# Substitutions in a nanobody against aspartate 1-decarboxylase

The target is aspartate 1-decarboxylase: MLMNMLRSLLKSKIHRATVTGGDVNYIGSITIDKKLMDLVDLWSGEEVLVVDNTNGERLVTYAIEGEENSGVIFMNGAAAHKIKKGDSITIIAFAQSETRIKSKVILVGKDNKFVNFLGE

Our starting nanobody, numbered sequentially along its chain, is: EVQLVESGGGLVQPGGSLRLSCAASGYNSRDYTIGWYRQAPGKGREFVAAIFGNGYTIYADSVKGRFTISRDNSKNTVYLQMNSLRAEDTAVYYCAARRIAPNARRYWGQGTQVTVSS

Predicted structure:
Amino acid sequence: MLMNMLRSLLKSKIHRATVTGGDVNYIGSITIDKKLMDLVDLWSGEEVLVVDNTNGERLVTYAIEGEENSGVIFMNGAAAHKIKKGDSITIIAFAQSETRIKSKVILVGKDNKFVNFLGE
Amino acid sequence: EVQLVESGGGLVQPGGSLRLSCAASGYNSRDYTIGWYRQAPGKGREFVAAIFGNGYTIYADSVKGRFTISRDNSKNTVYLQMNSLRAEDTAVYYCAARRIAPNARRYWGQGTQVTVSS
């Protein structure tokens, strides 16, 4: 094992969320229910990879807090051209680390409610 | 400077209705979410409803179907229509504005009391 090697490792994942809306006229970001962000240790302003399970698009943006327990997943700005209301998405964040880390991964269900933690 | 002034609170019987108003100034309405929050005695402040500049609305589960948030852009005013009021809706209701941006703080009004009692 090499000392001081930084790796980009999975830190946070919100699996199979449903997009609740979008507006191309806002500054680019993704608004995420704060409860979900807290469950996966995702901070306001943090870079995320968004993968659209419905249409195969993927893009990089940053997270901003939506109202806690509202179920909001809202695409702001240009991302709203590619990722549409009703789409199933996965939201992923990575961390730089010299050592292994434990990721926080959740599955969401109806109305973007937390279901359970997933391993890995 | 963002300024918010609530009005329309009062005493109402169970099953009754009230309309709260939030007169807002000092901000670009497209860039802010305006919301209603409430705080009952001995409890924390809880989210009730919010409206985005583009008209997108969100509601807490406890008020869905009974409360409606709306906006009159000509008056720069956000309304909360509260129907089928229950004793548990008794609280101080606050209007708040938050910019759609990372780490945005909320600007709060002073609150208006809603009391639902026989």

Every structure and every change in binding here comes from a computer model, with nothing measured at the bench.

## p.Asn54Leu

We begin in CDR2 with p.Asn54Leu, which is predicted to bind worse than the starting design, our baseline. The binder's Asn54 hydrogen-bonds to the target's Asp23 and Tyr26 and rests against both. Leucine keeps only the backbone bond to Tyr26. With no polar group to offer an aspartate, it probably suits this spot poorly.

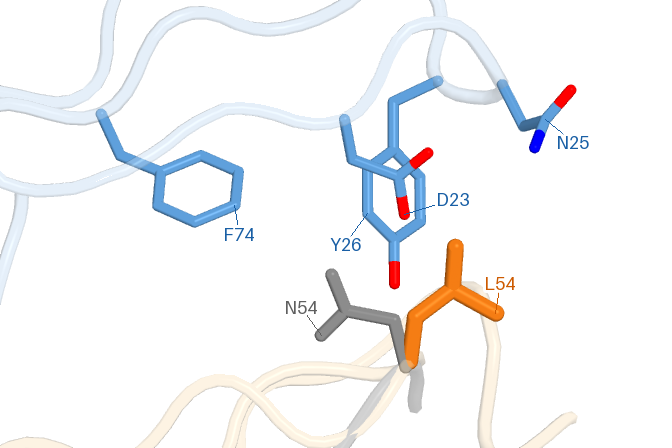
Position 54 in p.Asn54Leu near the target's Asp23 and Tyr26, with the old side chain gray, the new one orange and target residues blue. Only one of the repeated predictions is pictured each time, with dashes for its possible hydrogen bonds; the description keeps to bonds found in a majority of the models.

## p.Arg98Asn

With p.Arg98Asn, in CDR3, predicted binding is essentially unchanged. Arginine forms a salt bridge with the target's Glu65 and hydrogen-bonds to its backbone, whereas asparagine just grazes the target's Glu67. Contacts also shift around the binder's Asn54. In this baseline, the salt bridge appears dispensable.

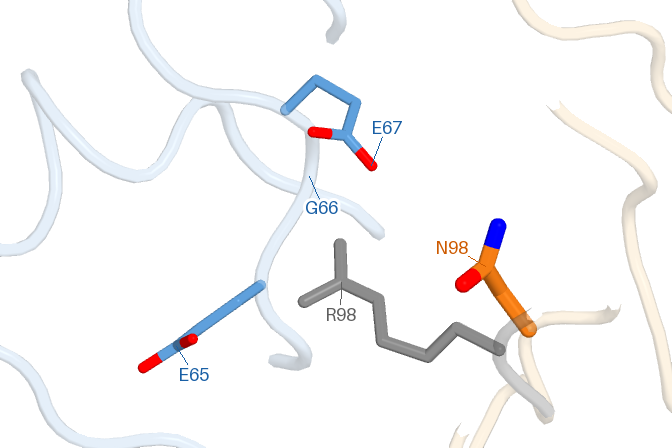
The p.Arg98Asn site with the target's Glu65, Gly66 and Glu67.

## p.Tyr56Leu

The CDR2 mutant p.Tyr56Leu is less likely to bind, by the model. Tyrosine hydrogen-bonds to the target's Thr20 and covers its Val72 and Phe74. Leucine lies against the target's Gly21 and Phe74, leaving Val72 to the binder's Phe52 and Ile58. Perhaps its short, branched shape fits this surface less well.

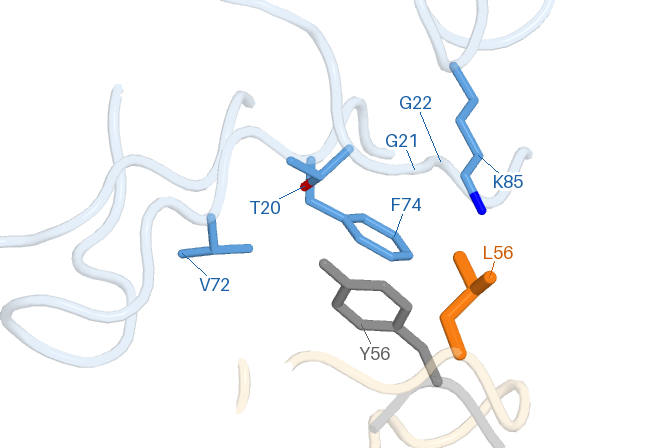
The p.Tyr56Leu site with the target's Thr20, Gly21, Val72 and Phe74.

## p.Asn54Arg/p.Tyr56Phe

Changing both CDR2 positions, p.Asn54Arg/p.Tyr56Phe, leaves predicted binding about where it was. Arg54 replaces asparagine's side-chain hydrogen bonds with a salt bridge to the target's Asp23 and leans on its Asn25 and Tyr26. Phe56 loses the bond to the target's Thr20 but spreads over Thr20, Gly21, Val72 and Phe74. Unlike leucine, arginine still gives Asp23 a polar partner, which may be why the pair is tolerated.

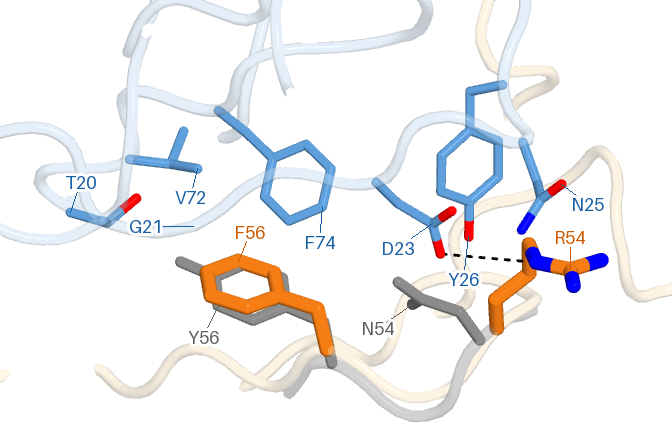
Both sites of p.Asn54Arg/p.Tyr56Phe with the target's Thr20, Asp23, Tyr26 and Phe74.

## p.Arg30Pro

In CDR1, p.Arg30Pro makes no real difference to predicted binding. Arginine only brushes the target's Asn25 and Tyr26, so there seems little to lose. The proline mutant gains a backbone hydrogen bond from this position to Tyr26, without evident benefit.

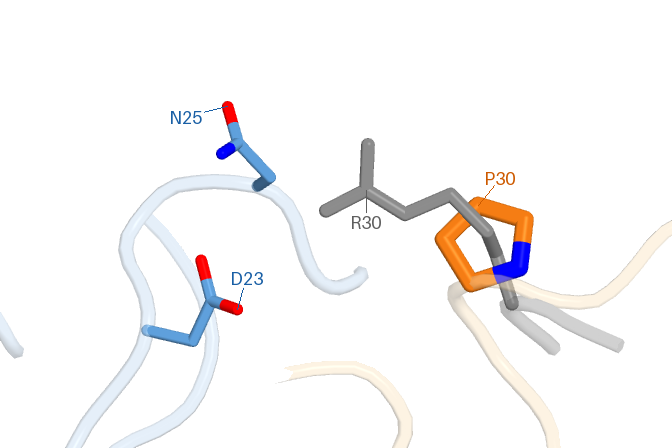
The p.Arg30Pro site with the target's Asp23 and Asn25.

## p.Arg98Pro

Back in CDR3, p.Arg98Pro is predicted to bind far worse. The model cannot place this mutant reliably, so we have no new contacts to read. Losing the bridge to the target's Glu65 is unlikely to be the whole story, since asparagine loses it too. Proline restricts the backbone and may distort the loop.

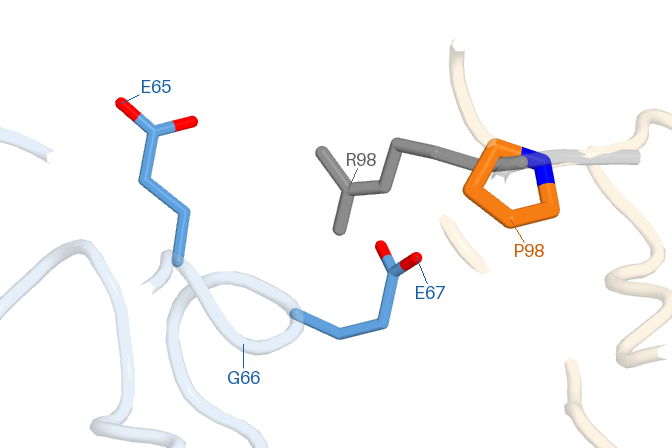
The p.Arg98Pro mutant overlaid on the baseline pose, with the target's Glu65, Gly66 and Glu67.

## p.Tyr56Phe/p.Ile58Leu

The CDR2 pair p.Tyr56Phe/p.Ile58Leu is about as likely to bind as the baseline, by the model. Phe56 lies against the target's Thr20 and Phe74, without tyrosine's hydrogen bond or its contact with Val72. Position 58 trades the target's Glu67 for Ser70 and Val72. Much the same surface stays covered, which may explain the tie.

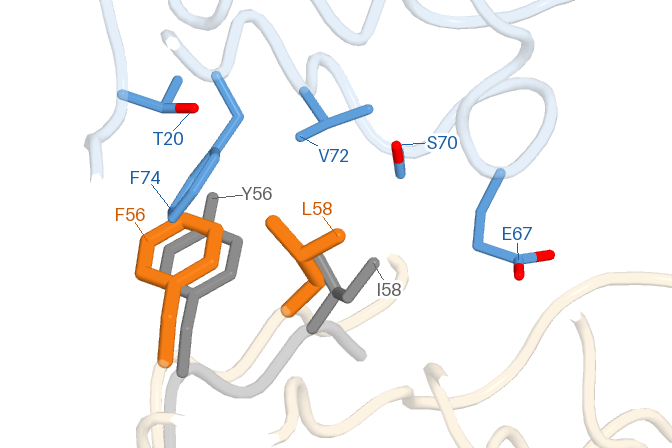
Both sites of p.Tyr56Phe/p.Ile58Leu with the target's Thr20, Glu67, Ser70, Val72 and Phe74.

## p.Arg106Leu

Predicted binding holds steady with p.Arg106Leu, in CDR3. Arginine's salt bridge to the target's Glu67 disappears, and leucine finds no lasting partner. Meanwhile, the binder's Phe52 and Ile58 reach the target's Val72. Either such adjustments compensate, or the bridge contributes little here.

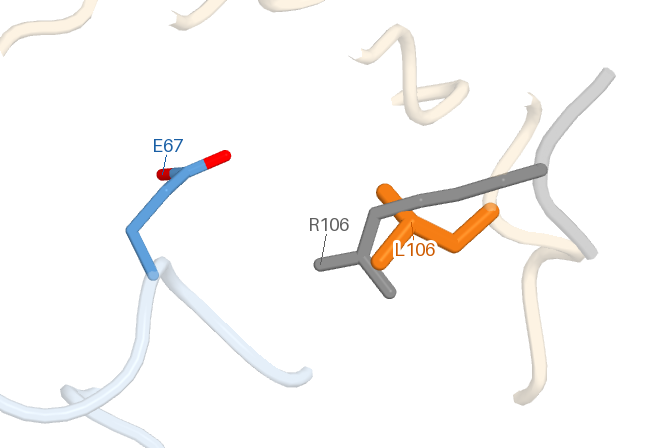
The p.Arg106Leu site with the target's Glu67.

## p.Arg30Asp/p.Arg106Ile

For p.Arg30Asp/p.Arg106Ile, spanning CDR1 and CDR3, predicted binding is sharply reduced, and no trustworthy complex emerges. Each arginine has been replaced alone without harm, though by different residues. Asp30 could repel the target's nearby Asp23, and the pair makes the binder more negative against an acidic surface. We cannot separate the two substitutions, however.

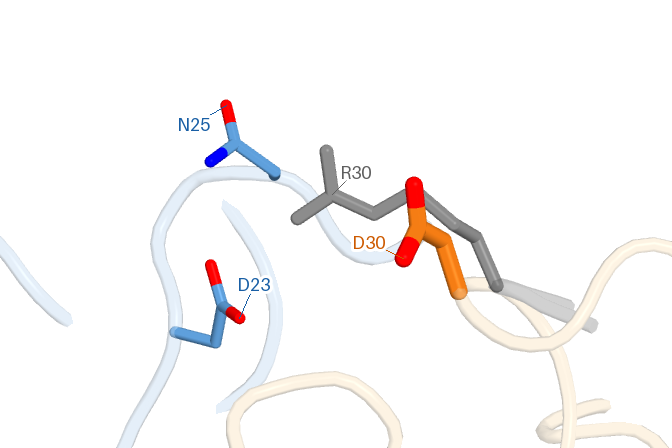
The p.Arg30Asp site with the target's Asp23 and Asn25.

## p.Phe52Leu/p.Ala101Val

Next comes p.Phe52Leu/p.Ala101Val, in CDR2 and CDR3, with no clear change in predicted binding. Phe52 hardly reaches the target's Tyr26, while Leu52 settles against its Phe74. Valine, like alanine, only skims the target's Ile64. The binder's Arg30 gains a salt bridge to the target's Asp23, but its Tyr37 and Ile58 stop pressing on the target's Glu67, so gains and losses may cancel.

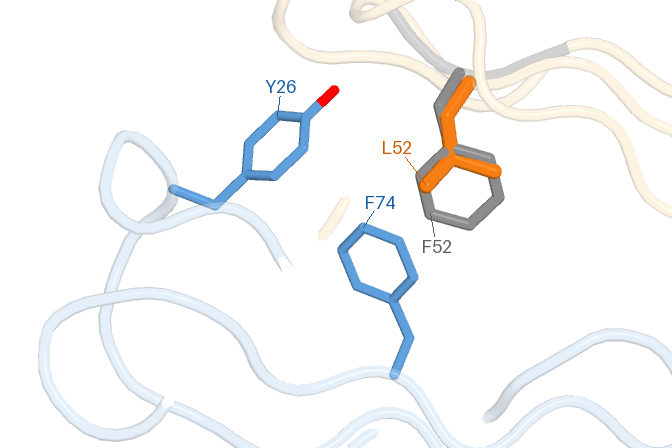
The p.Phe52Leu site with the target's Tyr26 and Phe74.

## p.Phe52Met

The CDR2 mutant p.Phe52Met is predicted to bind better, and it becomes our baseline. Where phenylalanine makes only glancing contact, methionine nestles against the target's Tyr26 and Phe74. A flexible, unbranched side chain plausibly adapts better to these rings. The binder's Arg30 and Tyr56 also gain hydrogen bonds involving the backbone, to the target's Tyr26 and Thr20 respectively.

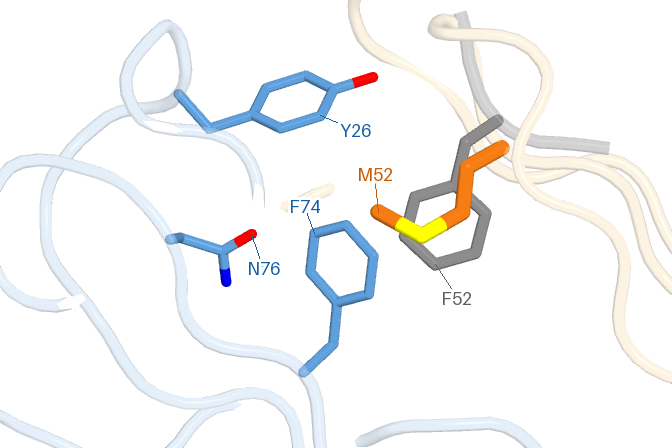
The p.Phe52Met site with the target's Tyr26, Phe74 and Asn76.

## p.Ala104Gly

Adding p.Ala104Gly, in CDR3, improves predicted binding, so we carry it forward with Met52. Alanine has no consistent contact, and glycine merely grazes the target's Glu65. The larger change is at the binder's Arg98, which loses its bond to the Glu65 backbone but now lies along the target's Glu65 and Gly66 and forms a salt bridge with Glu67. Glycine's backbone freedom may let the loop resettle. The gain comes even though the binder's Met52 leaves the target's Tyr26, and its Asn103 releases the target's Ser44.

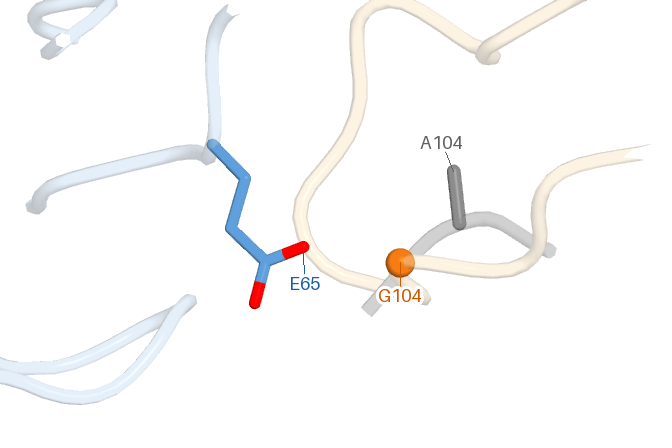
The p.Ala104Gly site with the target's Glu65.

## p.Tyr56Phe

On this baseline, p.Tyr56Phe alone is predicted to bind about equally well, and we keep tyrosine. Phenylalanine gives up the hydrogen bonds to the target's Thr20 but still rests on Thr20 and Phe74. This isolates the hydroxyl, and it appears to add little.

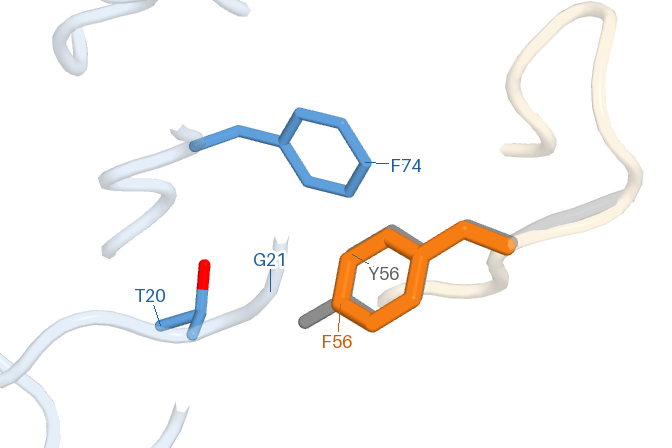
The p.Tyr56Phe site with the target's Thr20, Gly21 and Phe74.

## p.Gly53Val

The CDR2 mutant p.Gly53Val is much less likely to bind, by the model, which finds no dependable placement for it. The backbone of Gly53 hydrogen-bonds to the target's Tyr26. Valine may crowd that close approach, or resist a backbone shape that glycine adopts easily.

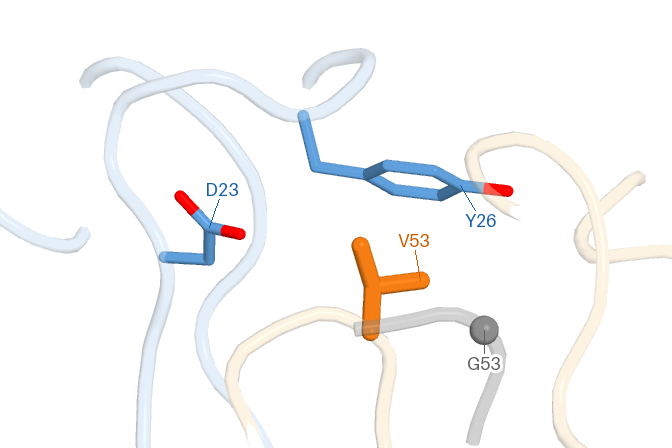
The p.Gly53Val site with the target's Asp23 and Tyr26.

## p.Asn28Ser/p.Tyr56Met

With p.Asn28Ser/p.Tyr56Met, in CDR1 and CDR2, predicted binding is improved, and both substitutions join the baseline. Position 28 has no stable contact before or after. Met56 stays on the target's Phe74 but gives up Thr20, and the binder's Gly53 loses its bond to the target's Tyr26. These contacts do not explain the gain, and we cannot credit either substitution alone. Evidently, though, position 56 can do without a ring in this setting.

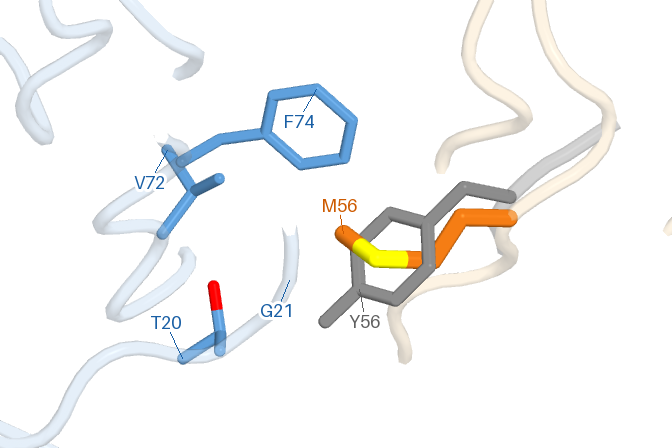
The p.Tyr56Met site with the target's Thr20, Gly21, Val72 and Phe74.

## p.Met52Tyr

Returning a ring to position 52, p.Met52Tyr, greatly reduces predicted binding. Tyrosine keeps methionine's contact with the target's Phe74 and also touches and hydrogen-bonds to its Glu67. But the binder's Arg30 lets go of the target's Tyr26, and its Thr33 leaves the target's Glu67. The rigid ring may push CDR1 out of place, at a cost the new contacts do not repay.

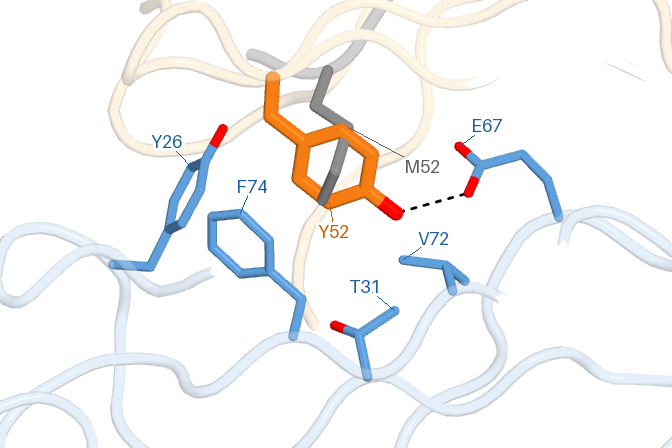
The p.Met52Tyr site with the target's Tyr26, Glu67 and Phe74.

## p.Ala50Gly/p.Arg98Tyr

The mutant p.Ala50Gly/p.Arg98Tyr is predicted to bind much worse, with its position on the target left uncertain. Ala50, in CDR2, is only marginally in touch with the target's Glu67. Arg98, in CDR3, by now forms salt bridges with the target's Glu65, Glu67 and Glu68, which neutral tyrosine cannot do. That makes position 98 the likelier cause, though Gly50 may contribute.

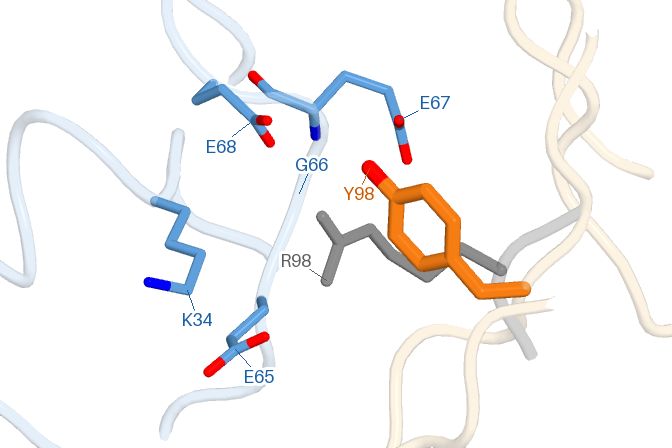
The p.Arg98Tyr substitution overlaid on the baseline pose, with the target's Glu65, Glu67 and Glu68.

## p.Arg98Gly

On its own, p.Arg98Gly causes a large drop in predicted binding, again without a credible complex. Glycine removes both the charge and the long side chain that lies along the target's Glu65, Gly66 and Glu67. Why was asparagine tolerated earlier? Arg98 may matter more now that it is more deeply engaged, or glycine may loosen the loop too much. These mutants cannot tell us which.

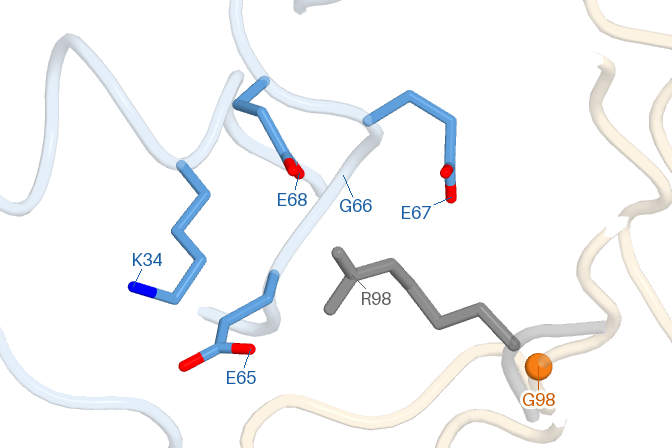
The p.Arg98Gly mutant overlaid on the baseline pose, with the target's Glu65, Glu67 and Glu68.

## p.Asn28Ser/p.Phe52Met/p.Tyr56Met/p.Ala104Gly

Our best design carries p.Asn28Ser/p.Phe52Met/p.Tyr56Met/p.Ala104Gly. It is predicted to bind far better than the starting nanobody, and the model is confident in its interface.

Its sequence is: EVQLVESGGGLVQPGGSLRLSCAASGYSSRDYTIGWYRQAPGKGREFVAAIMGNGMTIYADSVKGRFTISRDNSKNTVYLQMNSLRAEDTAVYYCAARRIAPNGRRYWGQGTQVTVSS

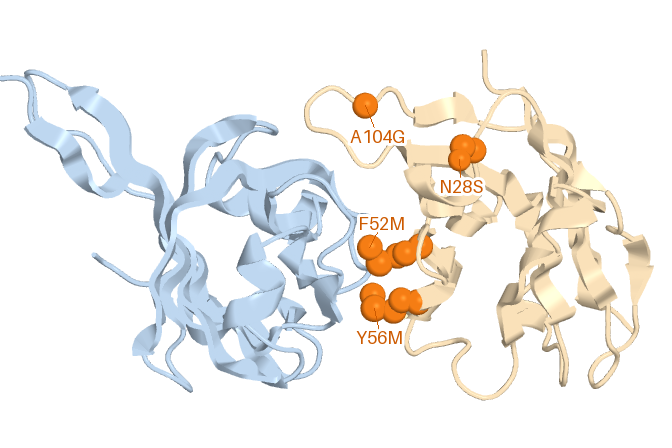
The final complex, with the target pale blue, the binder pale orange and the side chains that differ from the start as orange spheres.

So what does this target want? At its acidic stretch of Glu65, Glu67 and Glu68, the predictions favor positive and hydrogen-bonding partners, supplied by the binder's Arg98, Arg106 and framework Tyr37. Keep Arg98, with glycine at 104. Arg106 looks less critical, at least in the starting design.

Around the target's Phe74, the predictions favor adaptable hydrophobic side chains: methionine at binder position 52, and methionine at 56 when accompanied by Ser28. Tyrosine and phenylalanine perform alike at 56, so bonding to the target's Thr20 seems optional. The binder's Ile58 covers the target's Ser70 and Val72, and its Pro102 meets the target's Tyr62 and Ile64, though Pro102 is never varied.

Near the target's Asp23 and Tyr26, the predictions favor a polar side chain at binder position 54 and glycine at 53, with the binder's Arg30 and Ile100 adding contacts.

They argue against tyrosine at 52, valine at 53, leucine at 54 or 56, proline or glycine at 98, and the pairs Asp30 with Ile106 and Gly50 with Tyr98. An added hydrogen bond is no guarantee of better predicted binding, so judge each substitution by what happens to its neighbours as well.